A tryptophan in a loop of the target, a DUF1877 family protein from Chlorobiales, stands out in a site of strands and loops rich in acidic side chains. A helical minibinder of 91 residues lies across this site. No binder here has been made or assayed, so all structures and outcomes are computed.

Target sequence: MTVTHIRLDDLNPLHRELPIYRTGQLGAVRLSDGEYRLYDSLEIPAHDHAALFHYGVIERLNALPFISESNNGLDSWDEAFLPSGAIGKMIEMIDGCIEGISGKTPEKVMLGWQDDPERIAWWREVNPDRTIAFLRKLKDFAAKAANGGYDLEFIL

Starting binder: SKRELRKKAIEAIEAFYELFDKIGENLSEEEVVERVREILEKAGLFSAELMRKFKRAIKIAYASDNVDLGRKYLKHRARSLVLKAMERLLQ

Predicted structure:
């Protein structure tokens, strides 16, 4: 029984259609508006989405006081909002994540599995330096949102 | 079948991307809501819970003063919602 291993290629349109191809977004919102609206956003490319899960960043952040319908934070399909006042703690957690990632080398990450029509294991390389650069962008976005009195919404 | 459900989910996401690219071209919030319902029904993914989540996402996007922000938000939310709905059905 043969399993084909294929590297995910962000430039291949067929790969971007796959269910295992995941991206995300952070939004700057203001819950007090009553009419929820998006003021700014930060895109999470597929590499960084995989990296955030791989390095345990999402797991650590899920301890923050998210507001969500099912009270599951980032682990559910619910809207997950982080109040502006908690953003400082989020930034501290991200600093700790950066420290733990520093000095690592690139790693092969298994993204998922397809049995039909063929047996395929999908993987990608996760780059620690690229992840740290993204985490710094994420901190900058979060700090600007906090300074503006905005809350954050996560889509993962 | 699992393969058929995955295929329908991907087709729905593609239809949503095409729909959301048109938001800056005189589509009303109500028209987008109706079209989303139709796409979900065609894909076999419709539920009152999922439709409510889409309605909220559309409302947020339309409240934005920046069409590009709203479009991007809807694409990310729609893909996330569809894939998670698919995963729940495959369990």
């Amino acid at each position: 029984m043969t399993v084909t291993h294929i590297r995910l290629d962000d430039l291949n349109p067929l790969h971007r259609e796959l269910p295992i191809y995941r991206t995300g977004q952070l939004g700057a919102v203001r819950l007090s508006d009553g009419e929820y609206r998006l003021y700014d956003s930060l895109e999470i490319p597929a590499h960084d989405h995989a990296a955030l899960f791989h390095y345990g960043v999402i797991e650590r952040l899920n301890a923050l006081p998210f507001i969500s319908e099912s009270n599951n934070g980032l682990d559910s399909w619910d809207e997950a909002f982080l109040p502006s006042g908690a953003i400082g703690k989020m930034i501290e957690m991200i600093d700790g994540c950066i420290e733990g990632i520093s000095g690592k080398t690139p790693e092969k990450v298994m993204l998922g599995w397809q049995d039909d029509p063929e047996r395929i294991a999908w993987w990608r390389e996760v780059n620690p330096d690229r992840t740290i650069a993204f985490l710094r962008k994420l901190k900058d976005f979060a700090a600007k949102a906090a300074n503006g009195g905005y809350d954050l919404e996560f889509i993962l | 079948s699992k393969r058929e459900l995955r295929k329908k989910a991907i087709e729905a996401i593609e239809a949503f991307y095409e729909l959301f690219d048109k938001i800056g071209e005189n589509l009303s919030e109500e028209e987008v809501v109706e079209r989303v319902r139709e796409i979900l029904e065609k894909a076999g993914l419709f539920s009152a819970e999922l439709m409510r989540k889409f309605k909220r996402a559309i409302k947020i996007a339309y409240a934005s003063d920046n069409v590009d922000l709203g479009r991007k938000y809807l694409k990310h939310r729609a893909r996330s919602l569809v894939l998670k709905a698919m995963e729940r059905l495959l369990q």

Each step mutates the current lead, the best design so far. Residues belong to the binder unless assigned to the target.

## Step 1: Arg3, Val32, Tyr73

The mutations are Arg3 to Ser, Val32 to Ala and Tyr73 to Val. Arg3 pairs with target Asp116, Val32 has no lasting contact, and Tyr73 rests on target Leu38 and Ile155 while hydrogen-bonding to target Glu153. The trio leaves the predicted hold far looser, with no reliable pose. Losing the ring or the salt bridge could be responsible.

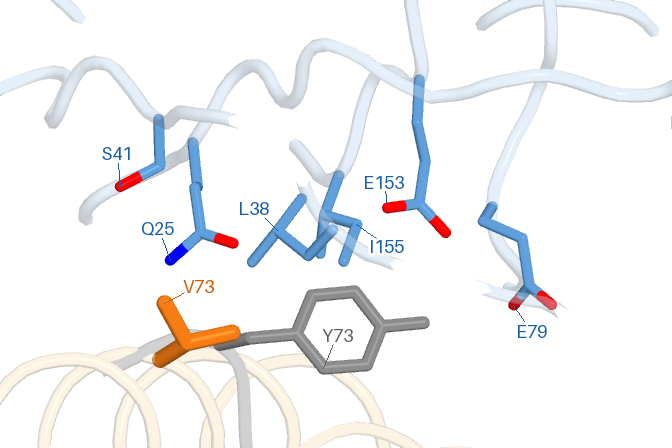
Tyr73 to Val, with the old side chain gray, the new one orange, and target residues, including Leu38, Glu153 and Ile155, blue. The close-ups each come from a single predicted structure, whose polar contacts are dashed; the description keeps to bonds found in a majority of the models.

## Step 2: Glu14, Asp65, Tyr73

Glu14 to Phe and Asp65 to Glu accompany Tyr73 to Leu. Glu14 lies near target Glu17, and Asp65 grazes target Arg37. Against the current lead, the prediction is far worse, and the pose is again uncertain. Both variants so far remove Tyr73, which suggests, without proving, that its ring matters.

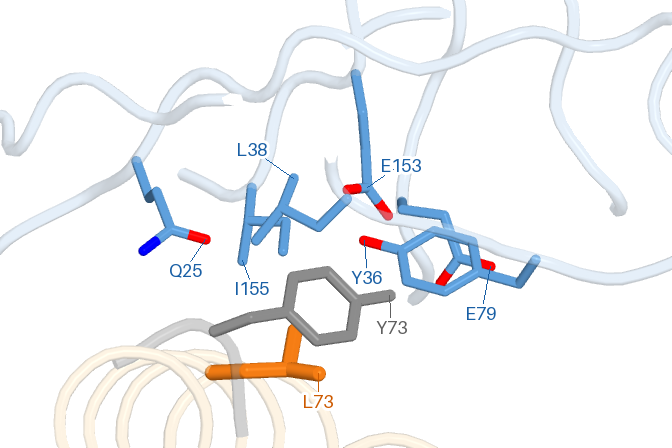
Tyr73 to Leu beside target Leu38, Glu153 and Ile155.

## Step 3: Arg56

Arg56 to Gln alters a third-helix residue that lies against target Tyr36 and forms a salt bridge with target Glu79. Predicted binding suffers. Gln56 only brushes target Glu79, which now pairs with binder Arg77. Glutamine probably lacks the reach and charge to serve both of the arginine's partners.

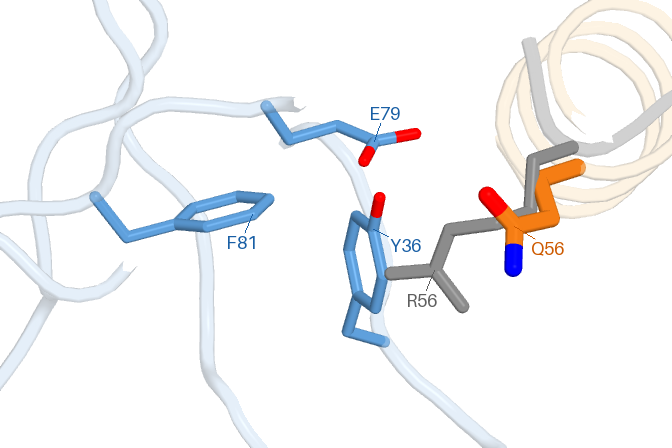
Arg56 to Gln near target Tyr36 and Glu79.

## Step 4: Ile10, Glu49, His76

This step combines Ile10 to Val, Glu49 to Leu and His76 to Ile. Ile10 touches target Glu17 and Pro19, Glu49 touches target Trp77, and His76 hydrogen-bonds to target Thr23, Gly24 and Glu43. The modelled grip becomes much weaker. Leu49 still meets the tryptophan, but Val10 keeps only the proline, and Ile76 only packs against target Gln25. The cost cannot be assigned to any one mutation.

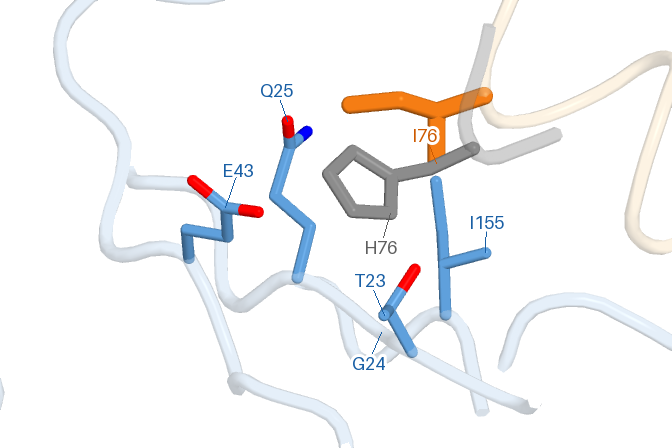
His76 to Ile among target Thr23, Gly24, Gln25 and Glu43.

## Step 5: Ile10, Ser64, Lys72

Ile10 to Lys comes with Ser64 to Trp and Lys72 to Ser. Ser64 skims target Arg37 and Leu38, while Lys72 skims target Gln25 and Glu43. The variant is predicted to be far worse than the current lead and has no dependable pose. A charge beside target Pro19, or new bulk at position 64, may fit poorly.

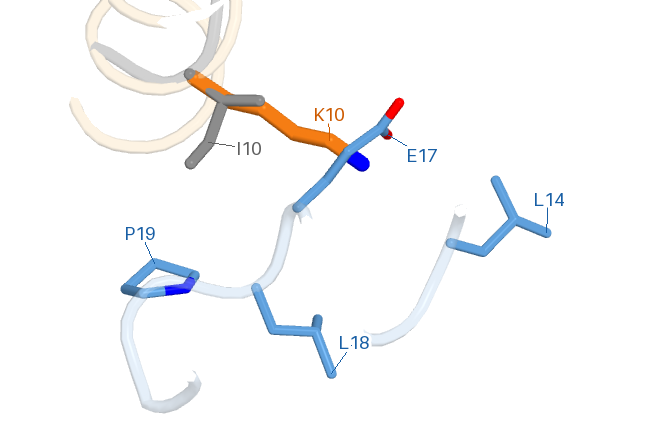
Ile10 to Lys near target Glu17 and Pro19, with the variant overlaid on the earlier design's pose.

## Step 6: Ile10, Lys72, Arg77

Ile10 to Val returns with Lys72 to Met and Arg77 to Met. Arg77, on the fourth helix, pairs with target Glu153 and leans on target Ile155. Computed binding suffers heavily, and no convincing pose emerges. Removing positive charges from this acidic neighborhood is a plausible cause, although the valine may contribute.

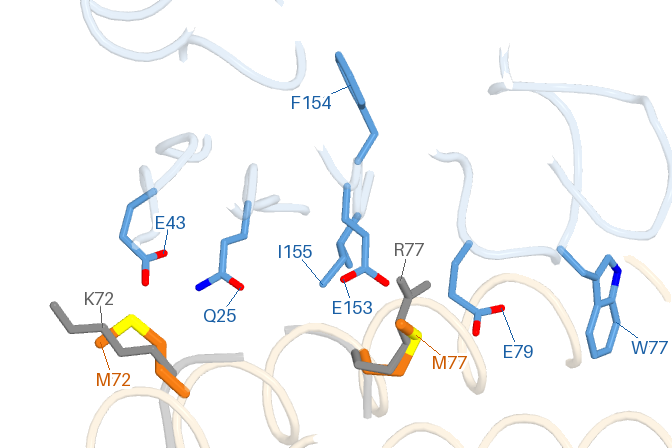
Arg77 to Met and Lys72 to Met near target Gln25, Glu43, Glu153 and Ile155.

## Step 7: Arg77

Arg77 to Trp changes the partner of target Glu153 on its own. The expected hold is far looser, with no trustworthy pose. A rigid, uncharged ring cannot form the salt bridge and may also be too bulky here.

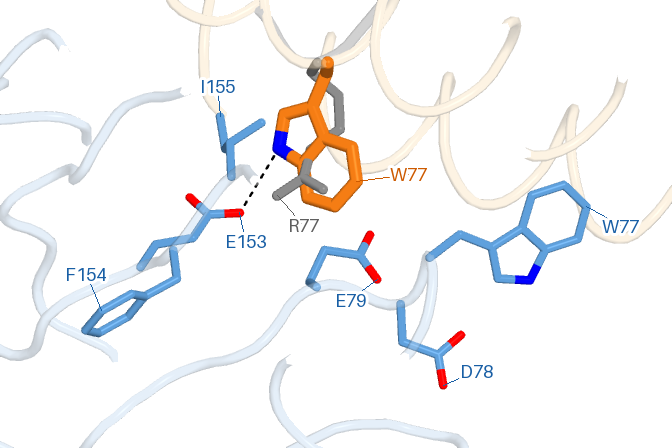
Arg77 to Trp beside target Glu79, Glu153 and Ile155.

## Step 8: Glu14

Glu14 to Lys reverses a first-helix charge that sits close to target Glu17. Against the current lead, the prediction is better. Lys14 packs against that glutamate and forms a salt bridge, apparently turning repulsion into attraction. This design becomes the current lead.

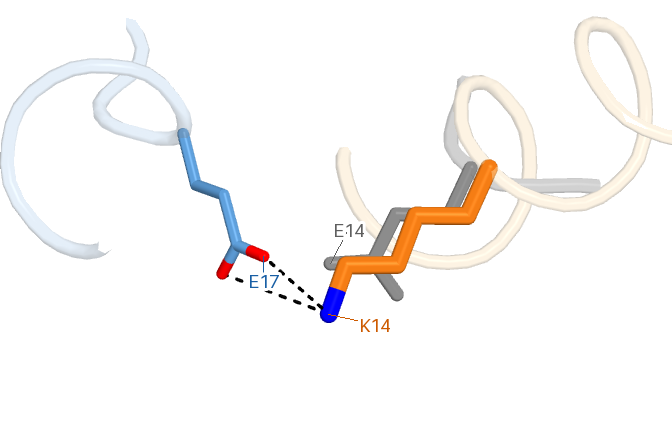
Glu14 to Lys opposite target Glu17.

## Step 9: Arg3, Leu69, Tyr73

Arg3 to Lys, Leu69 to Val and Tyr73 to Arg are made together. In the current lead, Arg3 touches target Pro117, Leu69 spans target Leu38 to Ser41, and Tyr73 covers target Leu38 and Ile155. Predicted binding falls sharply. Lys3 keeps its contact, but Val69 reaches only target Leu38. Arg73 pairs with target Glu79 and Glu153, while binder Arg77 loses its bridge. The new charge pairs seemingly cannot offset the disrupted packing.

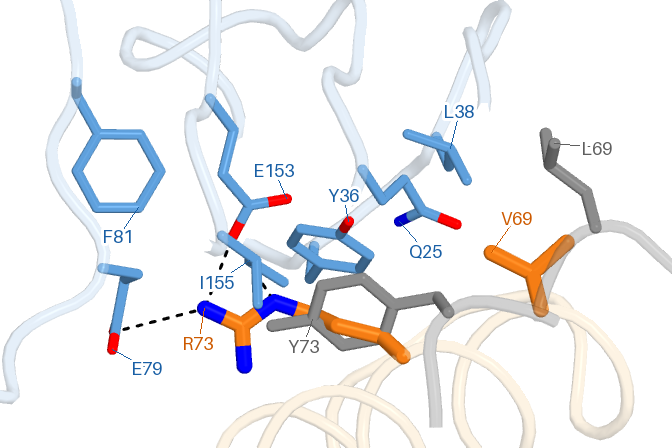
Tyr73 to Arg and Leu69 to Val near target Leu38, Glu79, Glu153 and Ile155.

## Step 10: Ile10

Ile10 to Ala shortens the side chain resting on target Glu17 and Pro19. The modelled hold loosens. Ala10 loses the proline and scarcely reaches the glutamate, so a methyl group appears too small to cover this patch.

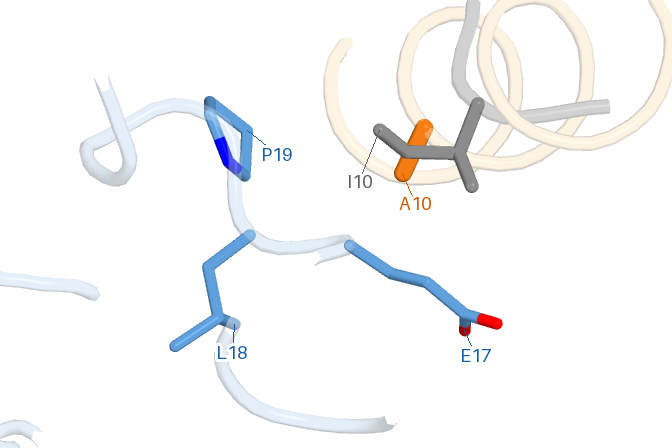
Ile10 to Ala beside target Glu17 and Pro19.

## Step 11: Glu87

Glu87 to His replaces the salt-bridge partner of target Arg22, near the end of the fourth helix. The variant is predicted to be worse than the current lead. His87 makes no persistent contact, probably because a largely neutral ring offers the arginine little attraction.

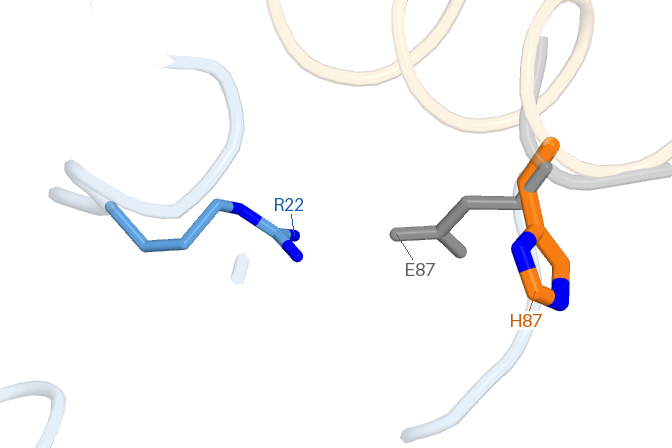
Glu87 to His opposite target Arg22.

## Step 12: Arg77

Arg77 to Leu revisits the residue touching target Glu153 and Ile155. Computed binding suffers. Leu77 packs against target Glu79 and Ile155, but the salt bridge is gone. Together with the tryptophan result, this suggests that hydrophobic contact cannot substitute for charge here.

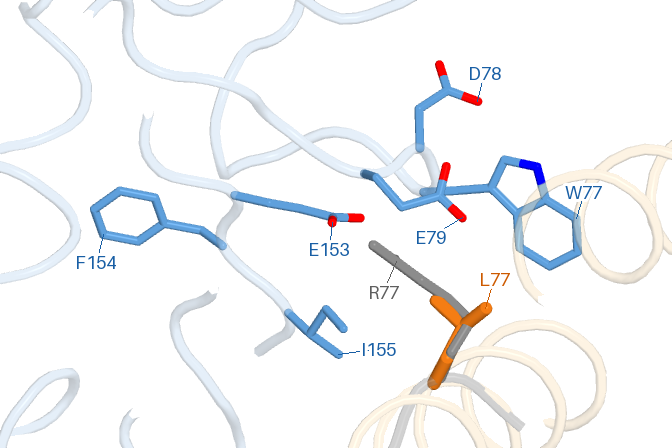
Arg77 to Leu among target Glu79, Glu153 and Ile155.

## Step 13: Lys84

Lys84 to Ser trims a residue that, in the current lead, pairs with target Asp75, lies on target Trp77, and hydrogen-bonds to the backbone of target Ser76 and Leu156. The predicted hold weakens. Ser84 retains only the tryptophan contact, which Glu49, Leu50 and Lys53 now lose. The long lysine likely helps secure this loop.

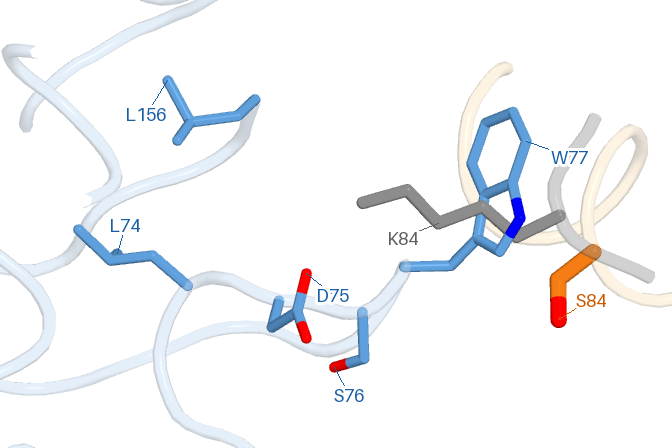
Lys84 to Ser near target Asp75, Ser76, Trp77 and Leu156.

## Step 14: Leu50, Leu69, Lys72

The mutations are Leu50 to Met, Leu69 to Met and Lys72 to Asn. Leu50 sits against target Trp77, Leu69 spans target Leu38 to Ser41, and Lys72 grazes target Gln25 and Glu43. Compared with the current lead, the prediction is worse. Met69 and Asn72 preserve the old contacts, whereas Met50 hardly reaches the tryptophan. That loss is a possible cause, though it is not isolated.

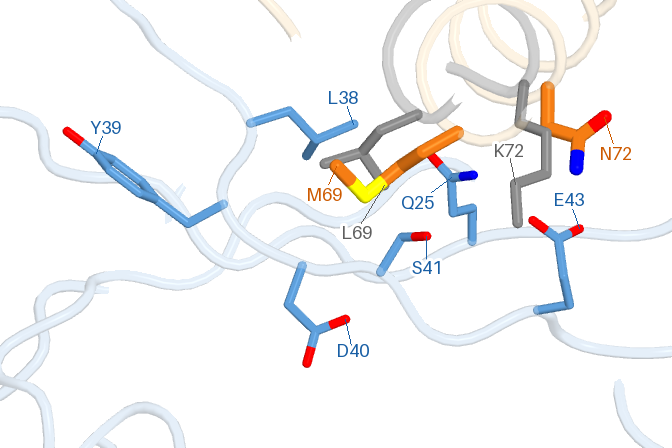
Leu69 to Met and Lys72 to Asn near target Gln25, Leu38 to Ser41, and Glu43.

## Step 15: His76, Arg79, Glu87

His76 to Ala, Arg79 to Lys and Glu87 to Asp all fall on the fourth helix. His76 hydrogen-bonds to target Glu43, Arg79 to the backbone of target Leu18 and Tyr21, and Glu87 pairs with target Arg22. Predicted binding improves, and all three mutations are kept.

Ala76 packs against target Gln25 and Ile155, Lys79 retains the bond to target Tyr21, and Asp87 preserves the salt bridge. Elsewhere, Lys72 gains a backbone hydrogen bond with target Gln25. Smaller side chains may let the helix settle better, but the contacts do not single out a cause.

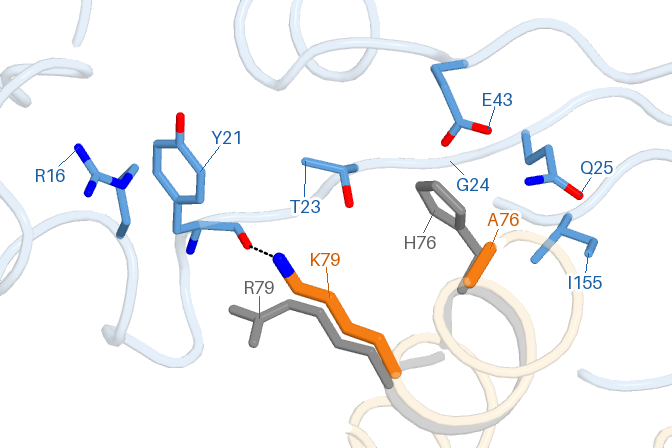
His76 to Ala and Arg79 to Lys near target Tyr21, Gln25, Glu43 and Ile155.

## What the target wants

The best design carries Glu14 to Lys, His76 to Ala, Arg79 to Lys and Glu87 to Asp. It has a confidently modelled interface and is predicted to bind far better than the starting binder.

Final binder: SKRELRKKAIEAIKAFYELFDKIGENLSEEEVVERVREILEKAGLFSAELMRKFKRAIKIAYASDNVDLGRKYLKARAKSLVLKAMDRLLQ

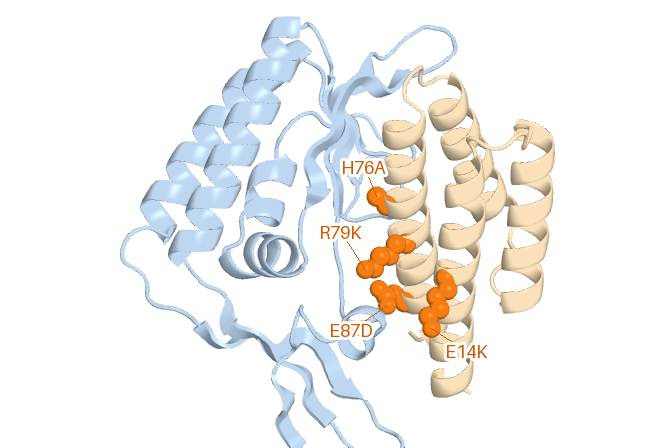
The final complex, with the target pale blue, the binder pale orange, and side chains that differ from the start as orange spheres.

The predictions favor long, positive side chains facing the target's acids: Lys14 for Glu17, Arg56 for Glu79, Arg77 for Glu153, and Lys84 for the loop around Asp75. Position 87 prefers an acid to meet target Arg22, and Ile10 supplies nonpolar bulk against target Pro19.

On evidence from combined mutations only, the predictions also favor Tyr73 and Leu69 over the target's strands and Leu50 against target Trp77. Position 76 accommodates a small alanine, at least alongside Lys79 and Asp87. The choices to avoid are an acid facing target Glu17, neutral replacements for the salt-bridging residues, especially tryptophan at position 77, and shorter side chains that uncover the nonpolar patches at target Pro19 and Leu38.